The target is a winged helix-turn-helix domain-containing protein from Actinomycetes.

Target sequence: MALRGTQQHSIIADYLRNLIRSKKLSPGDFLPSEAELCEQFSSSRGPVRQAVAALRSEGLISSGRGRRSVVLGRFTSSPSTPSTP

Starting antibody Fv, numbered sequentially along each chain: VH: EVQLVESGGGLVQPGGSLRLSCAASGYTDDYYWIHWVRQAPGKGLEWIGGIIPADGDDIFSPKFKGRFTISADTSKNTAYLQMNSLRAEDTAVYYCAREDDSPSFDYWGQGTLVTVSS VL: DIQMTQSPSSLSASVGDRVTITCRASSSDIDLKVHWYQQKPGKAPKLLIYSTSNLQSGVPSRFSGSRSGTDFTLTISSLQPEDFATYYCQQSFKRATFGQGTKVEIK

Backbone model:
């Protein structure tokens, strides 16, 4: 059922990225809460927080110590050709 | 005990502005989303938007974006709803509510009445 | 984006009746959760059920919530005099969206 922590955070992060990529979530929308993600993936808080932190470091969602994150409009490029350094 | 108290409602003419306050007290912190929800007389609940006071991040229903803004003053544990260009259709009781982890609205204020009339 | 269509808009029932209120989501392509609120005249809404089926602390066990497909249901197993109120569902995926409300009146 649940995967190991390092693999699980990647699966959760990819799920969240796909919600944004597919426009099921748009800039200004709420991300699912940590509790919702834990339930959905049968995960502890650790992998969920890692996944959210990954999206945050990519500039996809709002940052801070507040509850639910909000999707940002910082990335509008194609998923297949990200900008290089 | 968590308590939310709205204030600042009253009678205002069309085209006017009004700022509502939501003072929070009890066991809560600046990292919860605080939301504004309104209810026109005899009508249902309508979500306006919310803010995380500590981060200043906000979110709005598309219907209200532009005319309404949300802000917060963490030193006073207070969130604000600034309403501009008010219309008769904005007449309602305005509630603030706290979002929990569910995420649901587990605590609500008593509401403050705004009447927009000539 | 997601609309919640609540039915019926009102109902009349007797004390002791089983009462069922339904909210239908406009989409089923995500794992949607729905919360239920009770509002008495002149009062703020009160949370009854969170995350579809979980009873909020202090809420009587005659209240329950369930889901079947895109239909979310609030059930009152044996209506009591204090249950006269308007009931709202609310979904929280990406935004907060309320149903239109269901007014429960005594017959």
């Amino acid at each position: 059922m649940a995967l190991r922590g390092t693999q699980q955070h990647s699966i959760i992060a990819d799920y969240l990225r796909n919600l944004i990529r597919s426009k099921k979530l748009s800039p200004g929308d709420f991300l699912p809460s940590e509790a919702e993600l834990c339930e959905q993936f049968s995960s502890s808080r650790g992998p969920v927080r890692q996944a959210v932190a990954a999206l945050r470091s990519e500039g996809l969602i709002s940052s801070g110590r507040g509850r639910r994150s909000v999707v940002l409009g910082r990335f509008t490029s194609s998923p297949s050709t990200p900008s290089t350094p | 005990e968590v308590q939310l108290v709205e204030s600042g409602g009253g009678l205002v003419q069309p085209g006017g502005s009004l700022r509502l306050s939501c003072a929070a007290s009890g066991y809560t912190d600046d990292y919860y989303w605080i939301h504004w929800v309104r209810q026109a007389p005899g009508k249902g609940l309508e979500w306006i938007g919310g803010i995380i006071p500590a981060d200043g991040d906000d979110i709005f229903s598309p219907k209200f974006k532009g005319r309404f803004t949300i802000s917060a003053d963490t030193s006073k544990n207070t969130a604000y709803l600034q309403m501009n260009s008010l219309r008769a259709e904005d007449t309602a009781v305005y509630y603030c509510a706290r979002e929990d982890d569910s995420p649901s609205f587990d605590y609500w204020g008593q509401g403050t009445l705004v009447t927009v009339s000539s | 984006d997601i609309q919640m269509t609540q039915s019926p808009s009102s109902l009349s029932a007797s004390v002791g009746d089983r009462v069922t209120i339904t909210c239908r989501a406009s989409s089923s392509d995500i794992d949607l959760k729905v919360h239920w609120y009770q509002q008495k005249p002149g009062k703020a809404p009160k949370l009854l059920i969170y995350s579809t089926s979980n009873l909020q602390s202090g809420v009587p066990s005659r209240f329950s919530g369930s889901r079947s497909g895109t239909d979310f249901t609030l059930t009152i197993s044996s209506l009591q005099p204090e249950d006269f109120a308007t009931y709202y569902c609310q979904q929280s995926f990406k935004r907060a969206t309320f149903g239109q409300g269901t007014k429960v009146e005594i017959k």

Every structure and binding outcome here is a prediction, with no measurement behind it.

## Trial 1: VH D57Y

VH D57, in CDR-H2, only grazes target S62. What happens when it becomes tyrosine?

Result: Predicted binding is greatly reduced. No reliable pose emerges; the ring may be too bulky here.

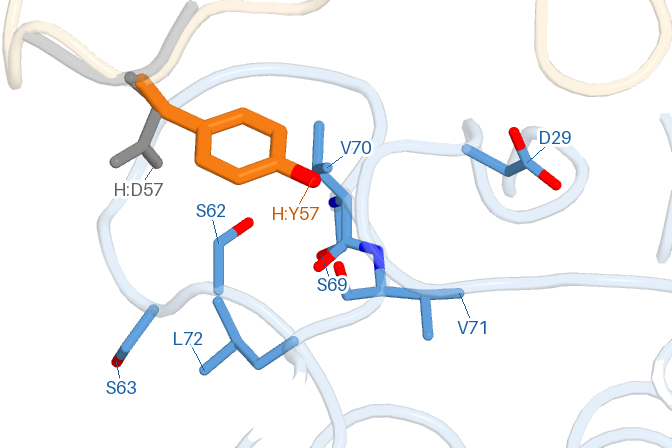
VH D57Y overlaid on the parent's pose near target S62 and V70, with the old side chain gray, the new orange and the target blue. Only one of the repeated predictions is pictured each time, with dashes for its possible hydrogen bonds; some don't hold up in repeat predictions, and the text doesn't count them.

## Trial 2: VH Y32D

VH Y32, in CDR-H1, rests against target R67 and hydrogen-bonds to it. How does aspartate compare?

Result: Predicted binding is essentially unchanged. VH D32 forms a salt bridge with target R67, but VH W33 and D55 lose contacts, perhaps cancelling the gain.

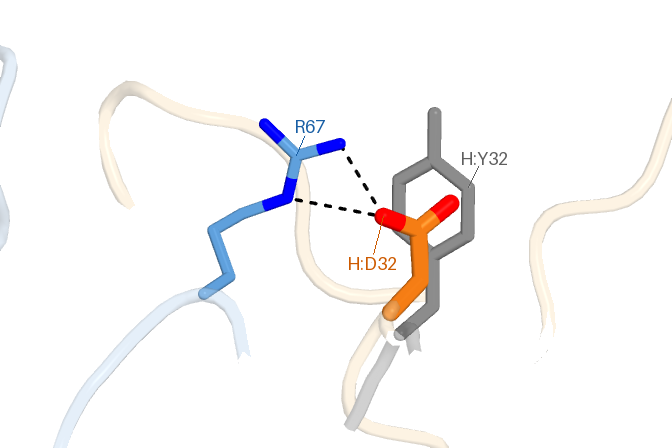
VH Y32D beside target R67.

## Trial 3: VH I52V

VH I52, in CDR-H2, lies against target G66. What does removing one carbon do?

Result: The modelled interaction gets stronger, and this design becomes the parent. VH V52 now meets target R67, VH D55 and D57 both form salt bridges with that arginine, and VH D57 hydrogen-bonds to target S62. VH Y31, Y32 and D55 each give up a contact. The smaller side chain probably lets the arginine settle among the CDR-H2 acids.

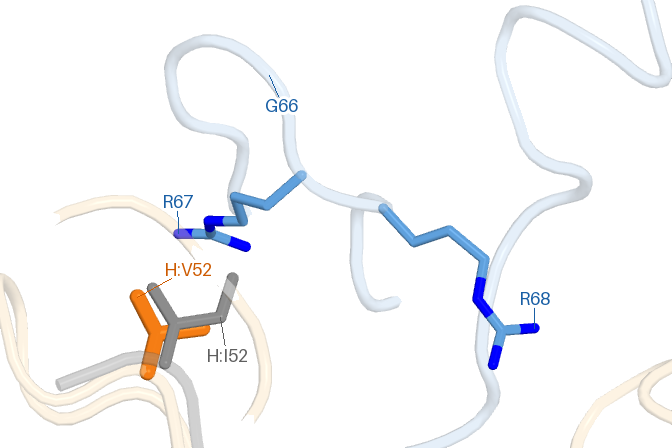
VH I52V with target G66, R67 and R68.

## Trial 4: VH D57E

VH D57 now bonds to target S62 and R67. Does a longer acid make a difference?

Result: Predicted binding is about the same, and the parent stays. VH E57 keeps the hydrogen bond to target S62 and still touches R67 without the salt bridge, which therefore seems dispensable.

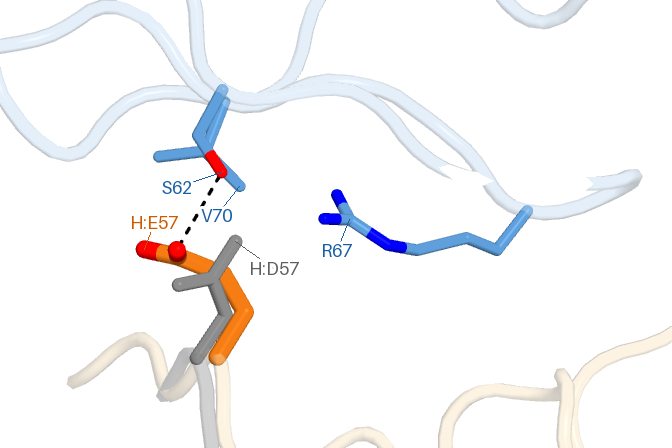
VH D57E with target S62, R67 and V70.

## Trial 5: VH I59L + VL D29I + VL K94S

VH I59 covers target G28, D29 and F30, while VL D29 brushes target K24. VL K94, in CDR-L3, touches target L25 and D29 and hydrogen-bonds to the backbone of K24 and F30. What if all three change?

Result: The modelled interaction gets much weaker, with no dependable pose. All three substitutions face the same stretch of target, and this trial cannot separate their effects.

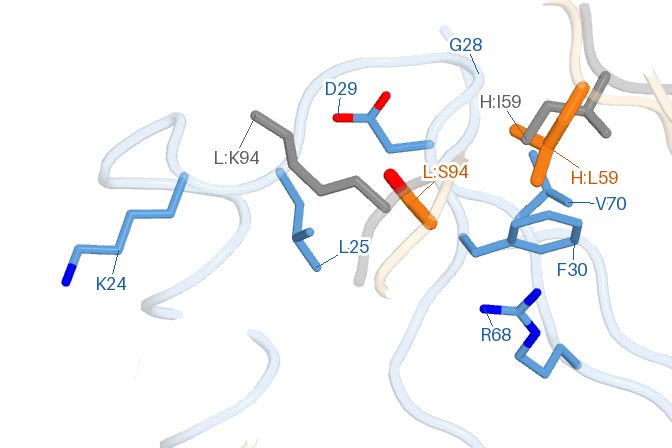
VL K94S and VH I59L overlaid on the parent's pose near target K24, L25, D29 and F30.

## Trial 6: VH Y32G + VH D57Y + VL S92T

VH Y32 now hardly reaches target R67, VH D57 bonds to target S62 and R67, and VL S92 makes a backbone hydrogen bond with target R68. How does this combination fare?

Result: Predicted binding is sharply reduced. VL T92 keeps its bond and VH G32 makes little contact. VH Y57 lies on target S62 and V70 without the acid's polar bonds. Trial 1 makes the tyrosine a suspect, though it is not isolated here.

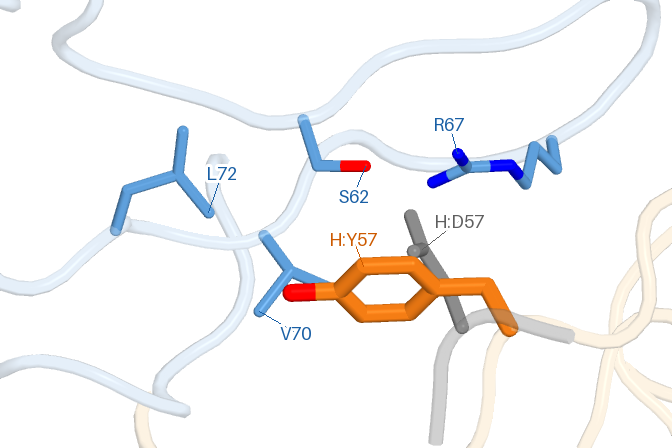
VH D57Y with target S62, R67, V70 and L72.

## Trial 7: VL R95H

VL R95, in CDR-L3, forms a salt bridge with target D29. What does histidine do in its place?

Result: The modelled interaction gets far weaker, and the pose becomes uncertain. Shorter and mostly neutral, histidine probably cannot sustain the charge pair.

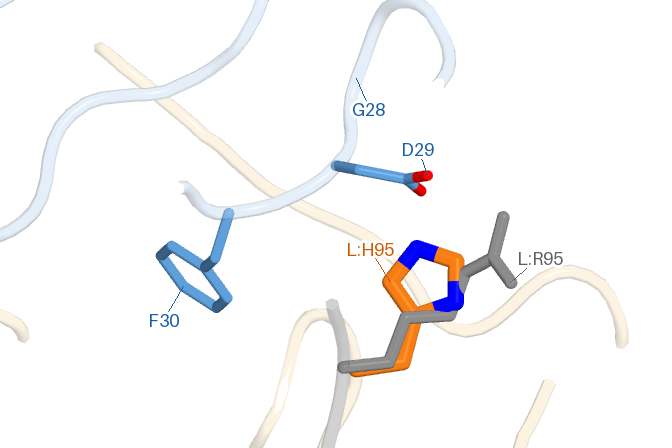
VL R95H overlaid on the parent's pose near target G28, D29 and F30.

## Trial 8: VH I59L

VH I59 spans target G28, D29 and F30. Does the position of its branch matter?

Result: Predicted binding is greatly reduced. VH L59 retains only the contact with target F30. Isoleucine's branch near the backbone apparently fits this loop better, and this substitution could suffice to explain trial 5.

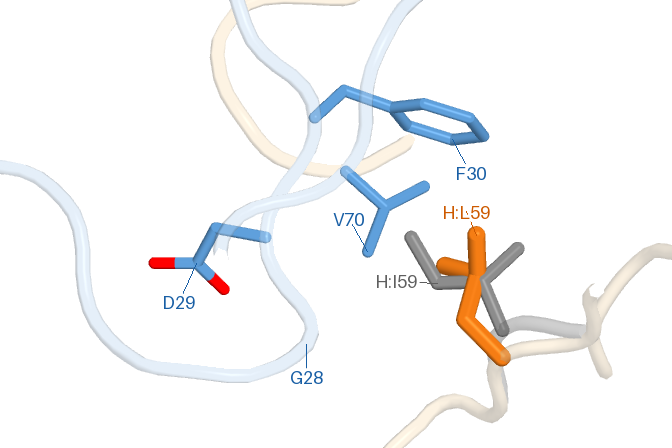
VH I59L with target G28, D29, F30 and V70.

## Trial 9: VH I59D

What if the same isoleucine, lying across target G28 to F30, becomes an acid?

Result: The modelled interaction again gets much weaker, this time without a credible pose. Aspartate likely sacrifices nonpolar packing while bringing a like charge near target D29.

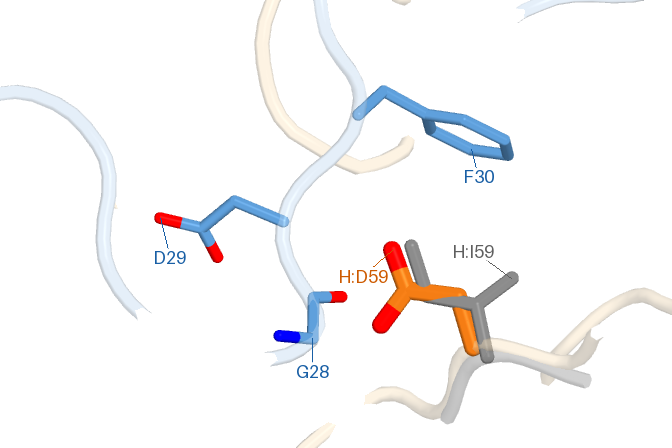
VH I59D overlaid on the parent's pose near target G28, D29 and F30.

## Trial 10: VH D55T

VH D55 forms a salt bridge with target R67. What follows from a neutral threonine?

Result: Predicted binding is roughly unchanged, so the parent stays. VH T55 rests on target R65. Target R67 loses its contacts with VH V52 and its bridge to VH D57, but pairs with VH D29, suggesting that this flexible arginine can switch partners.

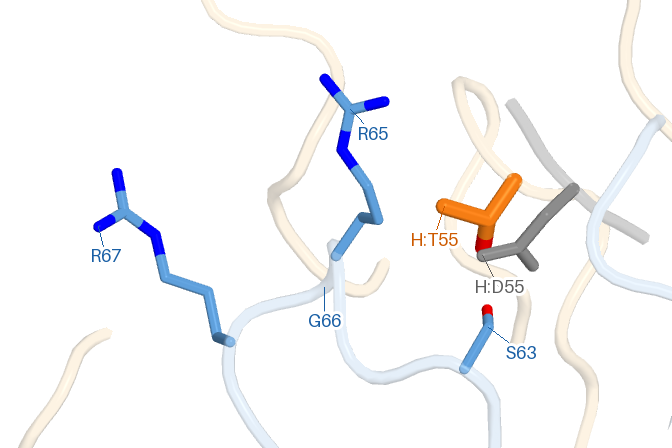
VH D55T with target R65, G66 and R67.

## Trial 11: VH E99L

VH E99, in CDR-H3, lies against target R68 and forms a salt bridge with it. How does a hydrophobic residue of similar size compare?

Result: Predicted binding is severely reduced, and no pose is convincing. Leucine presumably leaves the arginine's charge unpartnered.

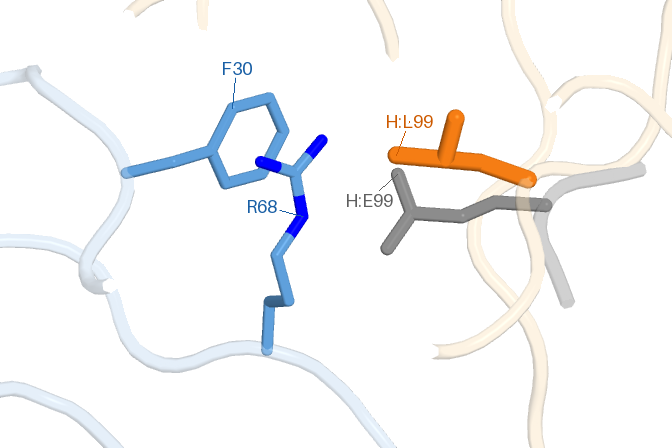
VH E99L overlaid on the parent's pose near target F30 and R68.

## Trial 12: VH H35T

VH H35 sits against target F30. What changes with a smaller polar side chain?

Result: The modelled interaction gets far weaker, with no trustworthy pose. Threonine may leave a gap where the two rings met.

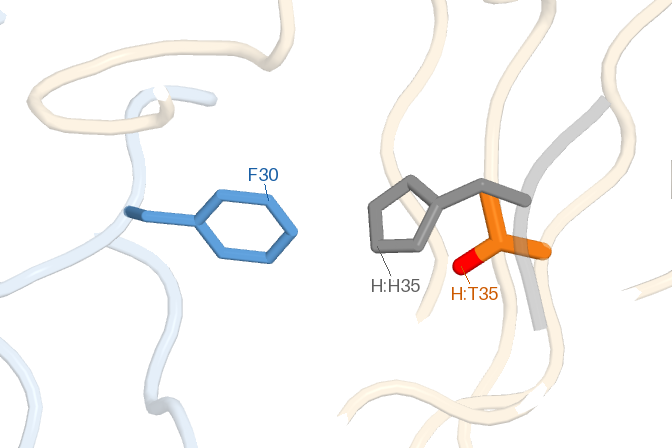
VH H35T beside target F30.

## Trial 13: VH D57T + VH P103R + VL D29N

VH D57 bonds to target S62 and R67, VH P103 in CDR-H3 nestles against target E36 and R68, and VL D29 skims target K24. What do these substitutions do together?

Result: Predicted binding is greatly reduced, and the pose is unresolved. Removing two acids and adding an arginine may repel the target's arginines, but no single substitution can be blamed.

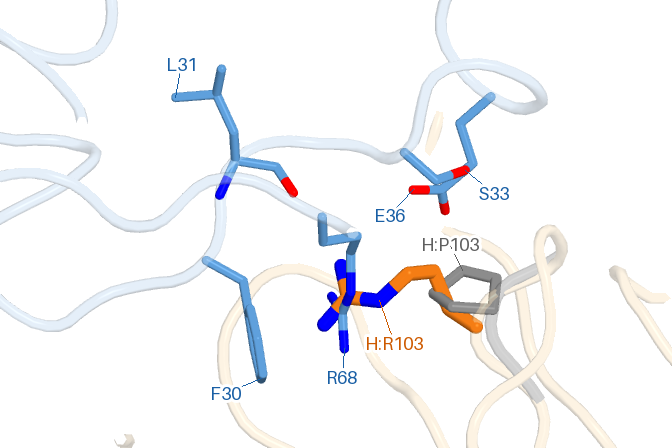
VH P103R overlaid on the parent's pose near target S33, E36 and R68.

## Trial 14: VH E99G

VH E99 pairs with target R68. What if its side chain is removed altogether?

Result: The modelled interaction gets much weaker, again without a reliable pose. Leucine and glycine differ widely in size yet fare alike, pointing to the missing charge.

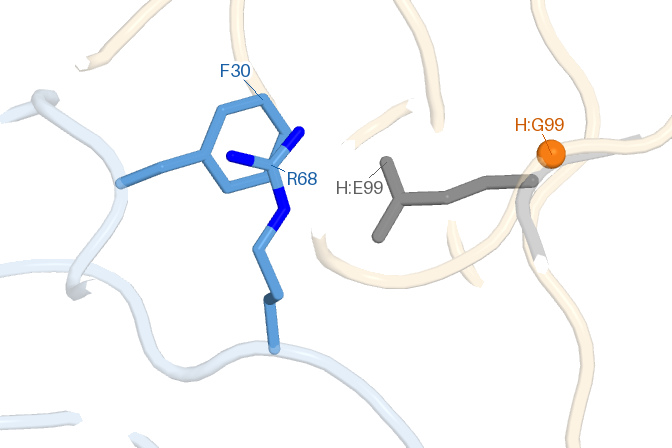
VH E99G overlaid on the parent's pose near target F30 and R68.

## Trial 15: VH Y31Q + VH D57Y + VL S92W

VH Y31 leans on target R65, VH D57 bonds to target S62 and R67, and VL S92 bonds through its backbone to target R68. What comes of trading one aromatic residue for two elsewhere?

Result: Predicted binding is sharply reduced, leaving no dependable pose. Every design with VH Y57 has fared badly, though the other substitutions may contribute.

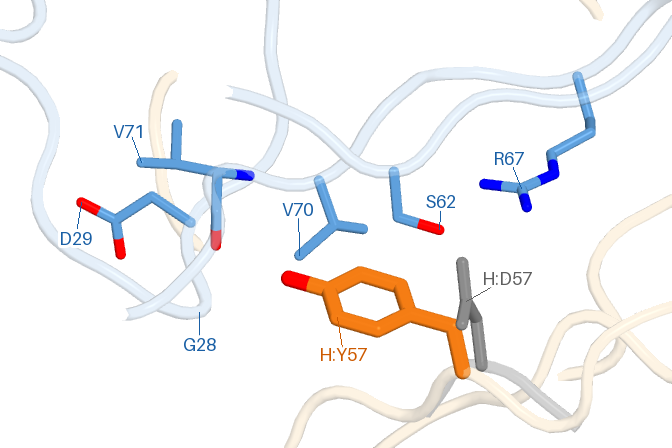
VH D57Y overlaid on the parent's pose near target S62, R67 and V70.

## Trial 16: VH W33Q + VH V52I + VL K33R

VH W33 contacts target F30, R67, R68 and V70 and hydrogen-bonds to the R68 backbone. VH V52 touches target R67, and VL K33 pairs with target E39. Where does changing all three lead?

Result: The modelled interaction gets far weaker. VH Q33 scarcely reaches the target, VH I52 returns to target G66, and both CDR-H2 salt bridges disappear. VL R33 keeps its bridge and adds contacts with target E36. Losing the tryptophan's broad surface plausibly compounds the reversal of trial 3.

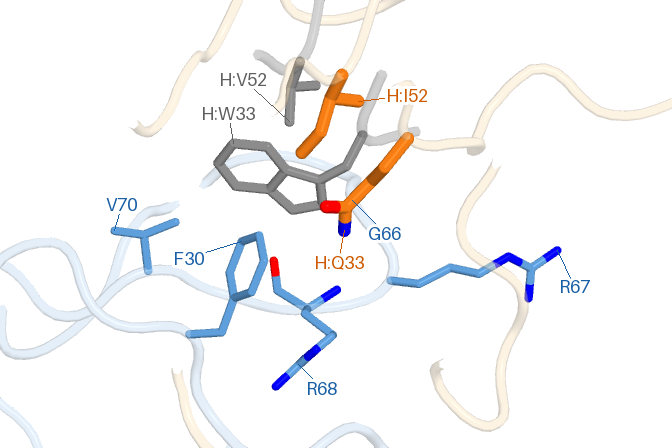
VH W33Q and V52I with target F30, G66, R67, R68 and V70.

## Trial 17: VH D57E + VL R95K + VL A96P

VH D57 bonds to target S62 and R67, VL R95 pairs with target D29, and VL A96 has no consistent target contact. What is the combined effect?

Result: Predicted binding is improved, and all three substitutions are kept. VH E57 behaves as in trial 4, VL K95 preserves the salt bridge, and VL P96 adds packing against target F30. Since VH D57E alone was neutral, the new contact or a stiffer CDR-L3 may explain the gain, but neither VL substitution is tested separately.

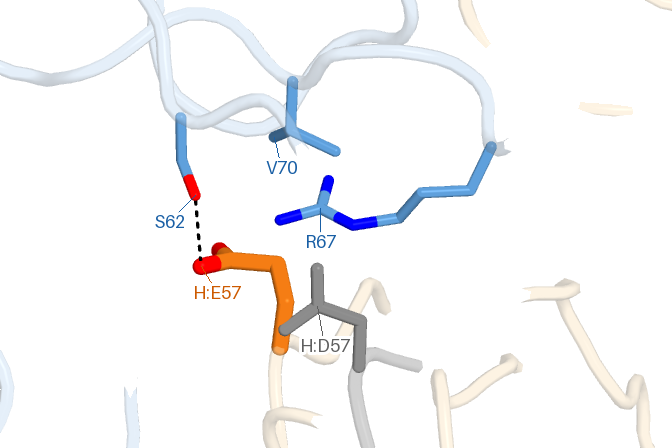
VH D57E with target S62, R67 and V70.

## What the target wants

The best design carries VH I52V + VH D57E + VL R95K + VL A96P. Its modelled interaction is much stronger than the starting design's, and its pose is predicted with confidence.

Final sequence: VH: EVQLVESGGGLVQPGGSLRLSCAASGYTDDYYWIHWVRQAPGKGLEWIGGIVPADGEDIFSPKFKGRFTISADTSKNTAYLQMNSLRAEDTAVYYCAREDDSPSFDYWGQGTLVTVSS VL: DIQMTQSPSSLSASVGDRVTITCRASSSDIDLKVHWYQQKPGKAPKLLIYSTSNLQSGVPSRFSGSRSGTDFTLTISSLQPEDFATYYCQQSFKKPTFGQGTKVEIK

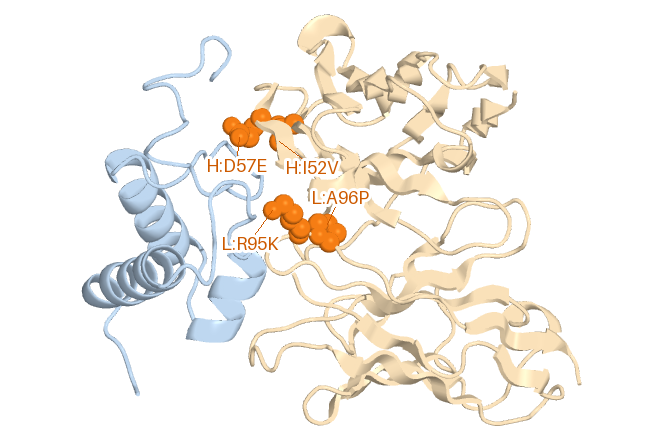
The final complex, with the target pale blue, the binder pale orange and the changed side chains as orange spheres.

The predictions favor enclosing target F30 with rings and closely fitting nonpolar side chains: VH W33, H35 and I59, and VL P96. They favor an acid at VH 99 for target R68 and a long, positive side chain at VL 95 for target D29. Around target R67, they prefer valine to isoleucine at VH 52, accept either acid at VH 57, and tolerate some change at VH 32 and 55. The final model also pairs VH D101 with target R45 and VL K33 with target E39, though neither is tested alone.

The changes to avoid, by these predictions, are tyrosine at VH 57, leucine or aspartate at VH 59, threonine at VH 35, loss of charge at VH 99 or VL 95, and probably loss of VH W33.